Side-chain replacements in a nanobody against a PTS IIB subunit

The target is subunit IIB of a PTS sugar transporter from Erysipelotrichaceae.

Target sequence: MKILLLCCFGVSVDVLKKRMLQQIEEEQLDYTISVSALSEASLTGKDADVILLTPQVRFNLSKIKSLFPEKEVSCIDAQDFKQGNGQAVIAFVKNYLGNKDKK

The binder is a nanobody of 123 residues.

Starting sequence: QVQLQESGGGLVQAGGSLRLSCAASERTSDFHLMGWFRQAPGREREFLAQISWFKGRTYYAESVKDRTTISRDNAKNTVYLEMNNLNADDTGIYFCAAIDGYTSGRAEKYAYWGQGTQVTVSS

Folding the sequences together gives this model.
């Protein structure tokens, strides 16, 4: 499972990414995380299974969904991003995957 | 850009030991998992061992776990592989690899790779 974080120039995701990685290790999930600028999304999104936009680029959600209609494309909750709540973001991804399997 | 540099390879006698080092060119704060693989001529790349950065959890391939140790020195950004009781089947190129994530020894998940170091076991 490859998670792509899409962000804009000058936005740091380092704190959130580190806390997501800590949660991934704690739960021993077979997940990886990569980070990409929105401008590179058409290339970097090809290898991703889940694409998460930071709140700063939320207005691009429809565009990214149209590029990858078969993939999960969502925006990270603004409060989770501000607080660096890696646990909540990982819980969201797990919940999506669980629901996908039921359909 | 992260570069991984393996060292410590060479010629060893059967029954001997190897100790390989893998140094990262940058701080590994972006790395979560580092691993060792090897590839014999004409064979697929084989997982040997991995170690996580935050918890130091290790995972070993069943075929080598009784004679293999992976360890790390976070201050030096270096991961080590020790393997004892070598035989001819241990001959190959040994690769260090890294990824931001977790996997159970799957090579296709690893994003960063060293150039490899040759280990040759003679009888």
């Amino acid at each position: 499972m490859k998670i792509l974080l899409l962000c804009c120039f000058g936005v740091s995701v380092d704190v959130l990414k580190k806390r997501m990685l800590q949660q991934i290790e704690e739960e021993q999930l077979d997940y990886t995380i990569s980070v990409s600028a929105l401008s590179e999304a058409s290339l970097t999104g090809k290898d991703a299974d889940v694409i998460l936009l930071t709140p700063q680029v939320r207005f691009n959600l429809s565009k990214i969904k149209s590029l990858f209609p078969e993939k999960e494309v969502s925006c990270i909750d603004a409060q989770d991003f501000k607080q660096g709540n890696g646990q909540a973001v990982i819980a969201f991804v797990k919940n999506y995957l669980g629901n996908k399997d039921k359909k | 850009q992260v570069q991984l540099q393996e060292s410590g390879g060479g010629l060893v006698q059967a029954g001997g030991s190897l100790r390989l080092s893998c140094a990262a060119s940058e701080r590994t704060s972006d790395f979560h998992l580092m691993g060792w693989f090897r590839q014999a001529p004409g064979r697929e790349r084989e997982f040997l061992a991995q170690i996580s950065w935050f918890k130091g959890r290790t995972y070993y391939a069943e075929s080598v776990k009784d004679r293999t140790t992976i360890s790390r020195d976070n201050a030096k950004n270096t991961v080590y592989l020790e393997m004892n009781n070598l035989n001819a089947d241990d001959t190959g190129i040994y690769f260090c690899a890294a990824i931001d994530g977790y996997t159970s020894g799957r090579a296709e998940k690893y994003a960063y790779w060293g150039q490899g170091t040759q280990v040759t076991v003679s009888s």

The site comprises a helix of the target (including K17, K18, L21, Q22, E25 and E26), the following loop (Q28 to D30), and neighboring strand residues (M1, K2 and Y31 to I33). Numbering runs sequentially along each chain and follows no antibody scheme. All structures and binding outcomes here are computed from models, not measured. Each step makes one replacement in the baseline, the best design so far.

Step 1. Following G101P in CDR3, the complex is predicted to be far less stable. The binder's G101 only grazes target L21, Y31 and T32, but its neighbors D100 and Y102 form backbone hydrogen bonds with target I33 and Y31. The variant cannot be placed reliably. Proline restricts the backbone and lacks an amide hydrogen, so it may disrupt this pairing. Glycine stays.

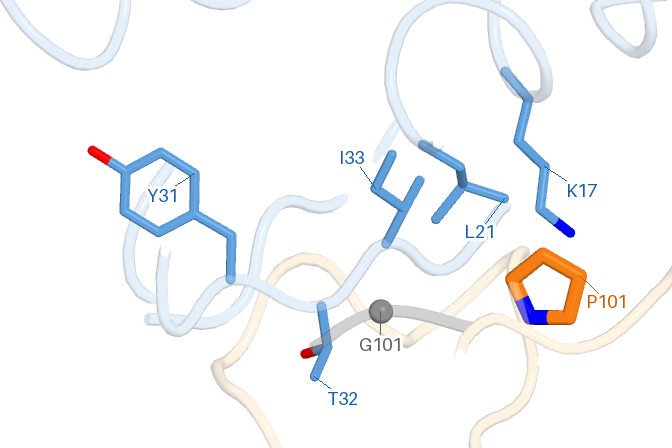
G101P laid onto the earlier design's pose near target L21, Y31, T32 and I33, with the old side chain gray, the new one orange and target residues blue. The close-ups each come from a single predicted structure, whose polar contacts are dashed; some don't hold up in repeat predictions, and the text doesn't count them.

Step 2. Following F54S in CDR2, the binder is expected to bind less tightly. Its F54 ring rests against Q22 and E25 of the target helix. The serine variant has no dependable modelled pose, so its contacts are unknown, but a small polar side chain probably cannot cover the same surface. The baseline is unchanged.

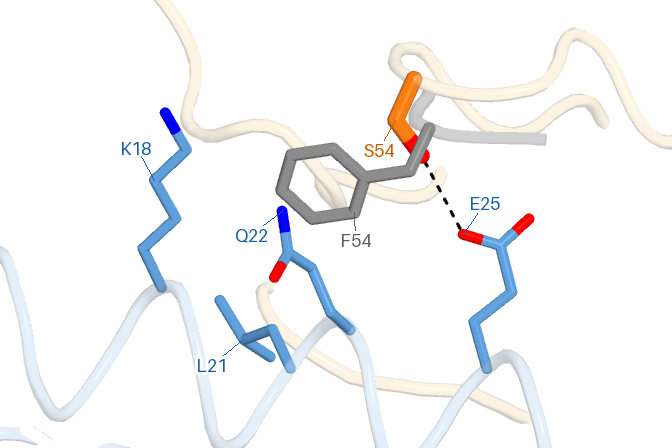
F54S beside target K18, L21, Q22 and E25.

Step 3. The S52T variant, altered in CDR2, binds more tightly than the baseline in the prediction. Both serine and threonine lie against target E25 and hydrogen bond to it. Elsewhere, binder F54 gains contact with target K18, while binder Y102 loses its hydrogen bond to target Q28. The added methyl group may settle the loop while preserving the hydroxyl's role. S52T enters the baseline.

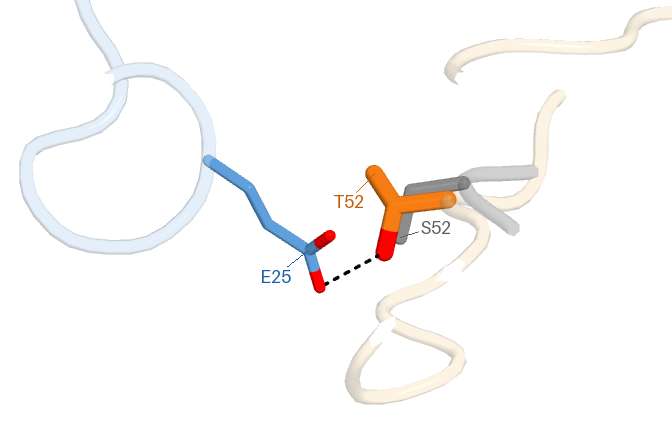
S52T beside target E25.

Step 4. The D30Y mutant, altered in the binder's CDR1, is predicted to bind about as avidly as the baseline. The aspartate forms a salt bridge with target K18, whereas tyrosine leans on target L21. Binder Y102 also loses contact with target Q28. The new hydrophobic contact may roughly offset these losses. The replacement is not kept.

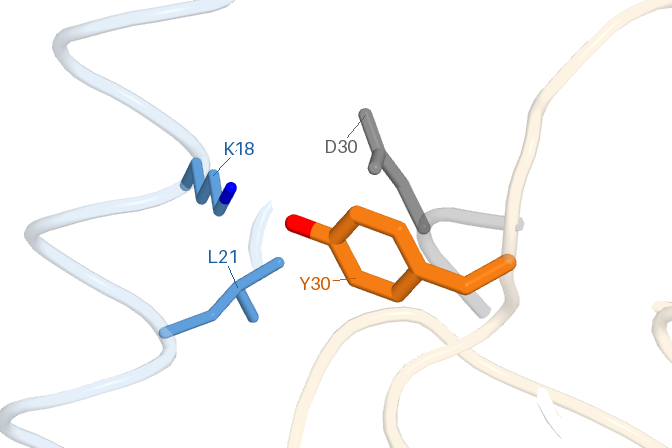
Binder D30Y beside target K18 and L21.

Step 5. Once R106S is made in CDR3, the binder is expected to grip the target about as tightly as the baseline does. Arginine forms a salt bridge with target D30, and serine makes no lasting contact. The bridge seems dispensable in this design, perhaps because binder K109 also pairs with that aspartate. R106 is retained.

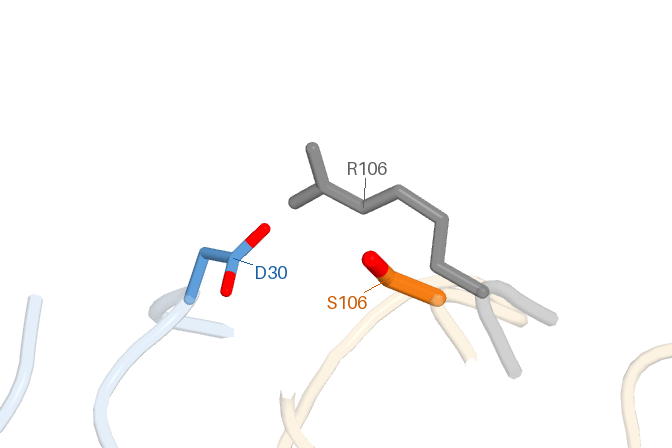
R106S beside target D30.

Step 6. Following K109R in CDR3, the modelled complex is more stable. Arginine preserves lysine's salt bridge with target D30 and adds a hydrogen bond to the backbone of target M1. Binder R57 also gains a hydrogen bond to the backbone of target E26. Arginine's broad guanidinium group can serve several acceptors at once, which plausibly explains the gain. K109R joins S52T in the baseline.

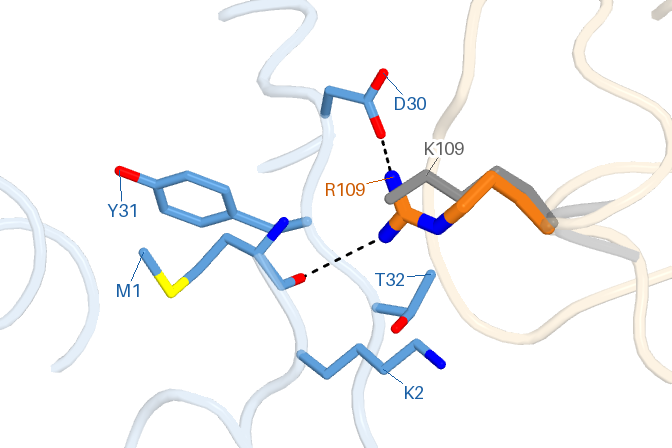
K109R beside target M1, K2 and D30.

Step 7. Following H32S in CDR1, the binder is predicted to bind more tightly. Histidine touches target L21 and E25, whereas serine touches only L21. The contacts alone do not explain the improvement, although a smaller residue may let the surrounding loops sit more comfortably against the helix. H32S is carried forward with S52T and K109R.

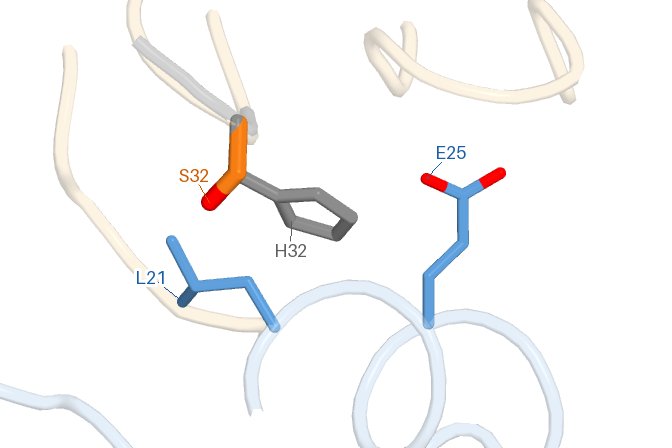
H32S beside target L21 and E25.

Step 8. Against the baseline, the F54E variant is computed to bind far more weakly. The binder's F54 now covers target K18, L21, Q22 and E25, and its backbone hydrogen bonds to E25. Glutamate only brushes K18, Q22 and E25, and the hydrogen bond disappears. Lost packing is a likely cause, possibly compounded by a negative charge near E25. F54 stays.

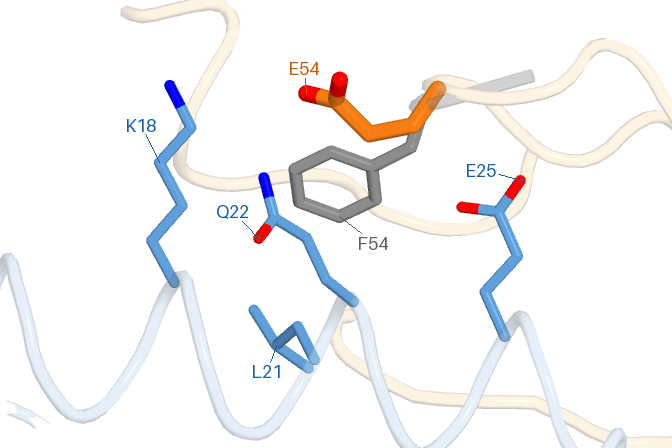
F54E beside target K18, L21, Q22 and E25.

Step 9. The R109Y mutant is predicted to bind less avidly than the baseline. The binder's R109 hydrogen bonds to the backbones of target M1 and D30 and forms a salt bridge with D30, though it lies near the like charge of target K2. Tyrosine simply rests against K2. Removing that repulsion apparently does not repay the lost polar contacts. R109 stays.

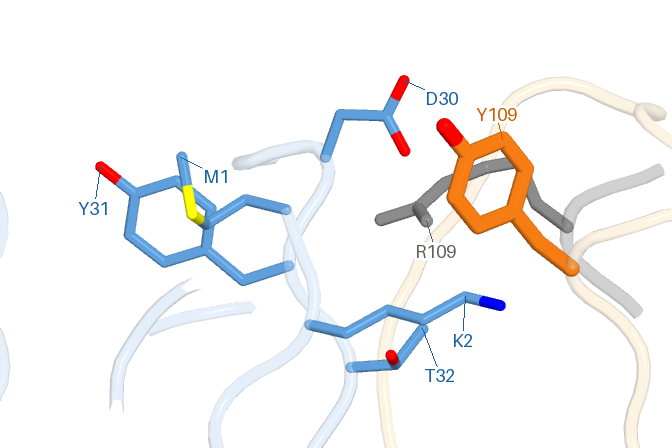
R109Y beside target M1, K2 and D30.

Step 10. Once D100H is made in CDR3, the binder's predicted grip is looser. Histidine preserves the packing against target K17 and L21 and the backbone hydrogen bond with target I33. However, aspartate's salt bridge with K17 is lost, as is the contact between binder I99 and target T32. This suggests that the negative charge contributes beyond simply filling the space. D100 stays.

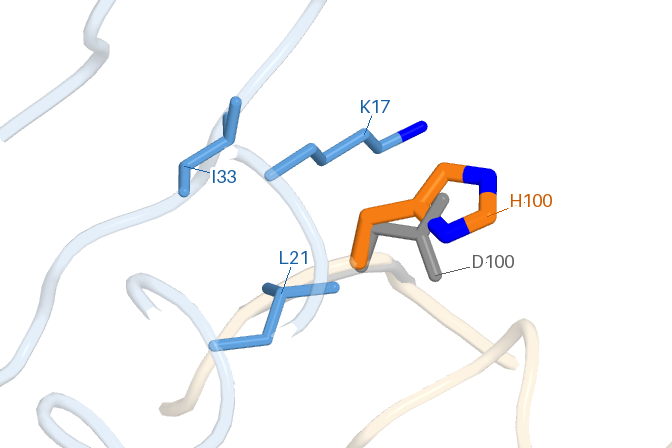
D100H beside target K17, L21 and I33.

Step 11. Following Y102R in CDR3, the complex is predicted to be much less stable. Arginine keeps tyrosine's contacts with target Q28 and L29 and the backbone bond with target Y31. It adds contact with target I24, a salt bridge with target E25 and a hydrogen bond to the L29 backbone, while binder F31 gains contact with target L21 and Q22. Yet binder S32 leaves L21, binder T52 loses its hydrogen bond to E25, and binder F54 leaves target K18. Arginine may compete for E25 and shift the other loops, so that the new contacts come at the expense of better ones. Y102 stays.

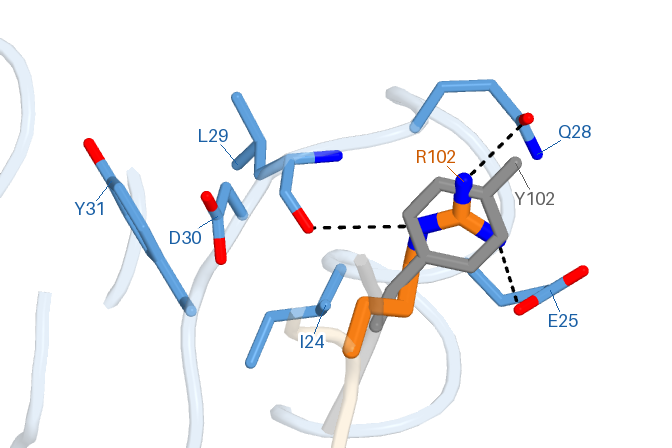
Y102R beside target I24, E25, Q28, L29 and Y31.

Step 12. Following F54I, the binder is expected to bind far less tightly. Isoleucine keeps the backbone hydrogen bond to target E25, but of the helix surface covered by phenylalanine it packs against Q22 alone. Binder Y102 regains its hydrogen bond to target Q28. Taken with serine and glutamate, this suggests that the position needs the ring's breadth as well as its hydrophobicity. F54 is retained.

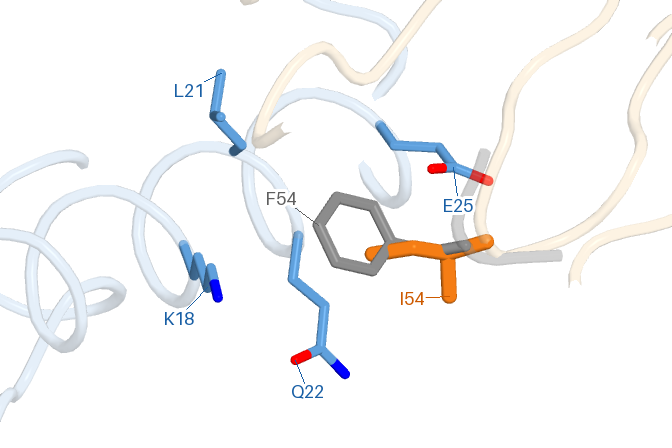
F54I beside target K18, L21, Q22 and E25.

Step 13. The S32N variant binds far more weakly than the baseline in the prediction. Both side chains touch target L21, so the contacts offer no explanation. Since asparagine and histidine are both larger than serine and both fare worse than it, limited room is a reasonable inference. S32 stays.

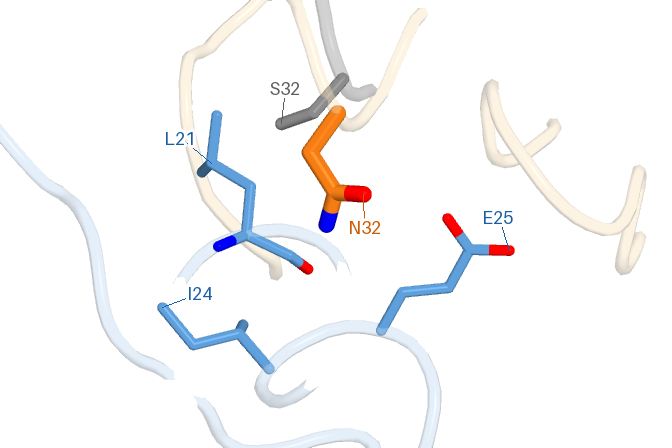
S32N beside target L21, I24 and E25.

Step 14. The R106E mutant is predicted to bind much less avidly than the baseline. The salt bridge with target D30 disappears, and glutamate finds no stable partner. Binder T103 also loses its hydrogen bond to that aspartate, and binder R109 its bond to the target M1 backbone. Repulsion between the two acidic residues may unsettle the surrounding network. R106 stays.

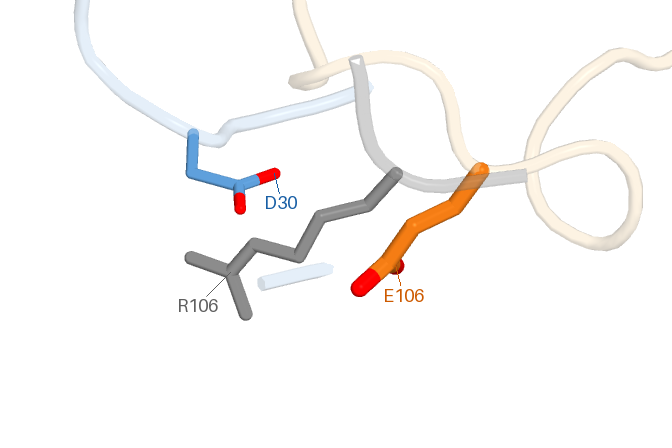
R106E beside target D30.

Step 15. Once R106G is made, the binder is expected to grip far more loosely. Glycine loses the salt bridge with target D30, and binder R109 loses its hydrogen bonds to the backbones of target M1 and D30. Serine was tolerated here in an earlier baseline, so the missing bridge may not be the whole cause. Glycine's flexibility could also loosen the loop. The baseline is unchanged.

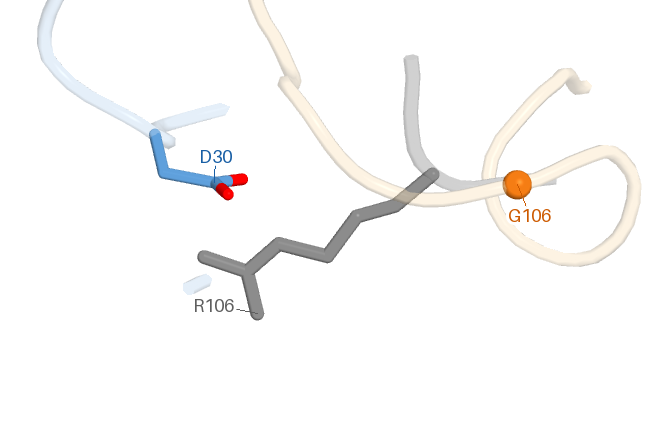
R106G beside target D30.

Step 16. Following T52Y, the modelled complex is far less stable. Tyrosine still touches target E25 but lacks the hydrogen bond that serine and threonine make. Farther away, the hydrogen bonds from binder T103 to target D30 and from binder R109 to the target M1 backbone are lost. The bulky ring probably carries its hydroxyl out of position and shifts the binder. T52 stays.

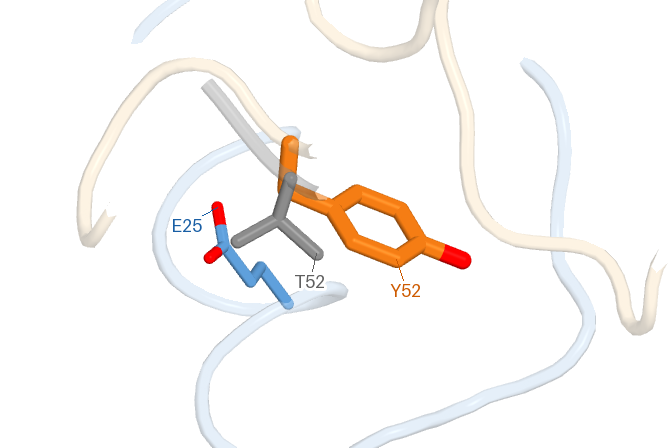
T52Y beside target E25.

Step 17. Following G101Y, the binder is predicted to bind much less tightly. Glycine lies in light contact with target L21, I24, Y31 and T32, and the tyrosine variant yields no trustworthy pose. Together with the proline result, this suggests that the position has little room for a side chain or needs a backbone shape that favors glycine. G101 stays.

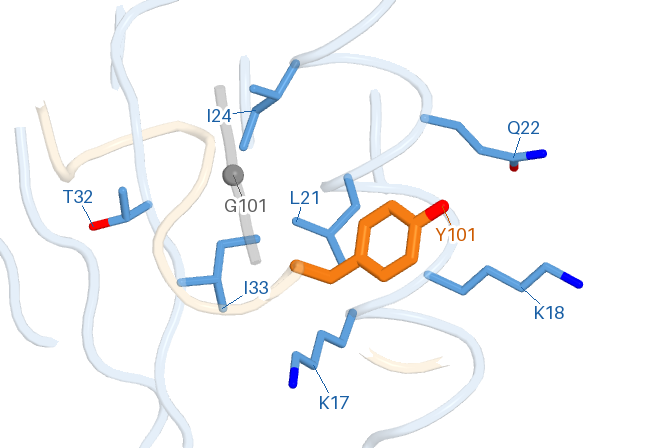
G101Y laid onto the earlier design's pose near target L21, I24, T32 and I33.

Step 18. Compared with the baseline, the R106H variant is computed to bind more weakly. Histidine, shorter than arginine and mostly uncharged, only skims target D30 and forms no salt bridge. Arginine may matter more in this baseline than when serine was tried, though the contacts do not establish this. R106 is retained.

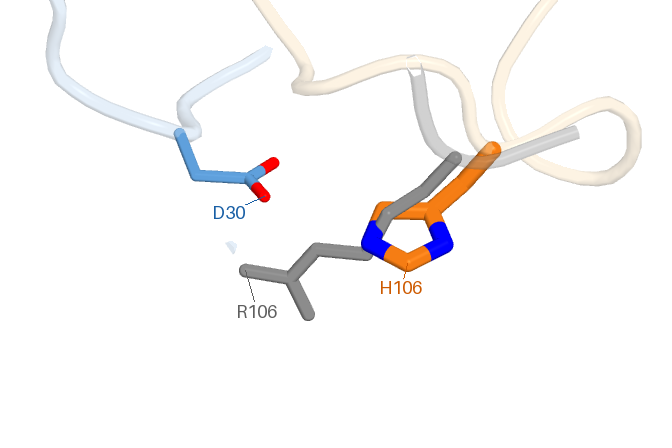
R106H beside target D30.

The best design carries H32S, S52T and K109R. It is predicted to bind far better than the starting nanobody, and its interface is modelled with confidence.

Final sequence: QVQLQESGGGLVQAGGSLRLSCAASERTSDFSLMGWFRQAPGREREFLAQITWFKGRTYYAESVKDRTTISRDNAKNTVYLEMNNLNADDTGIYFCAAIDGYTSGRAERYAYWGQGTQVTVSS

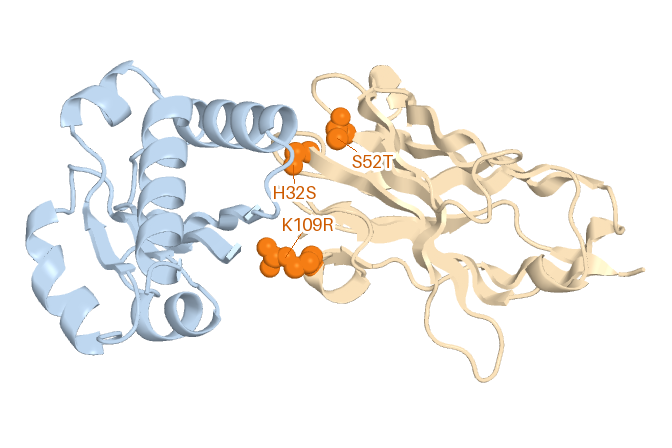
The whole final complex, with the target pale blue, the binder pale orange and the side chains that differ from the start shown as orange spheres.

Along the target helix, the predictions favor a broad aromatic ring at binder position 54, covering target K18, L21, Q22 and E25. They favor small residues nearby: serine at 32 against target L21, and threonine at 52 to hydrogen bond with target E25. Binder K55 and R57 form salt bridges with target E26, although neither was varied.

Along the target strand, the predictions favor binder D100, G101 and Y102. The aspartate pairs with target K17, the tyrosine rests against target Q28 and L29, and their backbones bond to the strand on either side of the glycine. Around target D30, they favor arginine at binder position 109, which also reaches the target backbone, and at 106, where only serine matched it, in an earlier design.

The predictions argue against larger residues at binder positions 32, 52 and 101, loss of the ring at 54 or the charge at 100 or 109, and glutamate, glycine or histidine at 106. They also disfavor arginine at 102, whose added salt bridge comes with the loss of established contacts along the helix.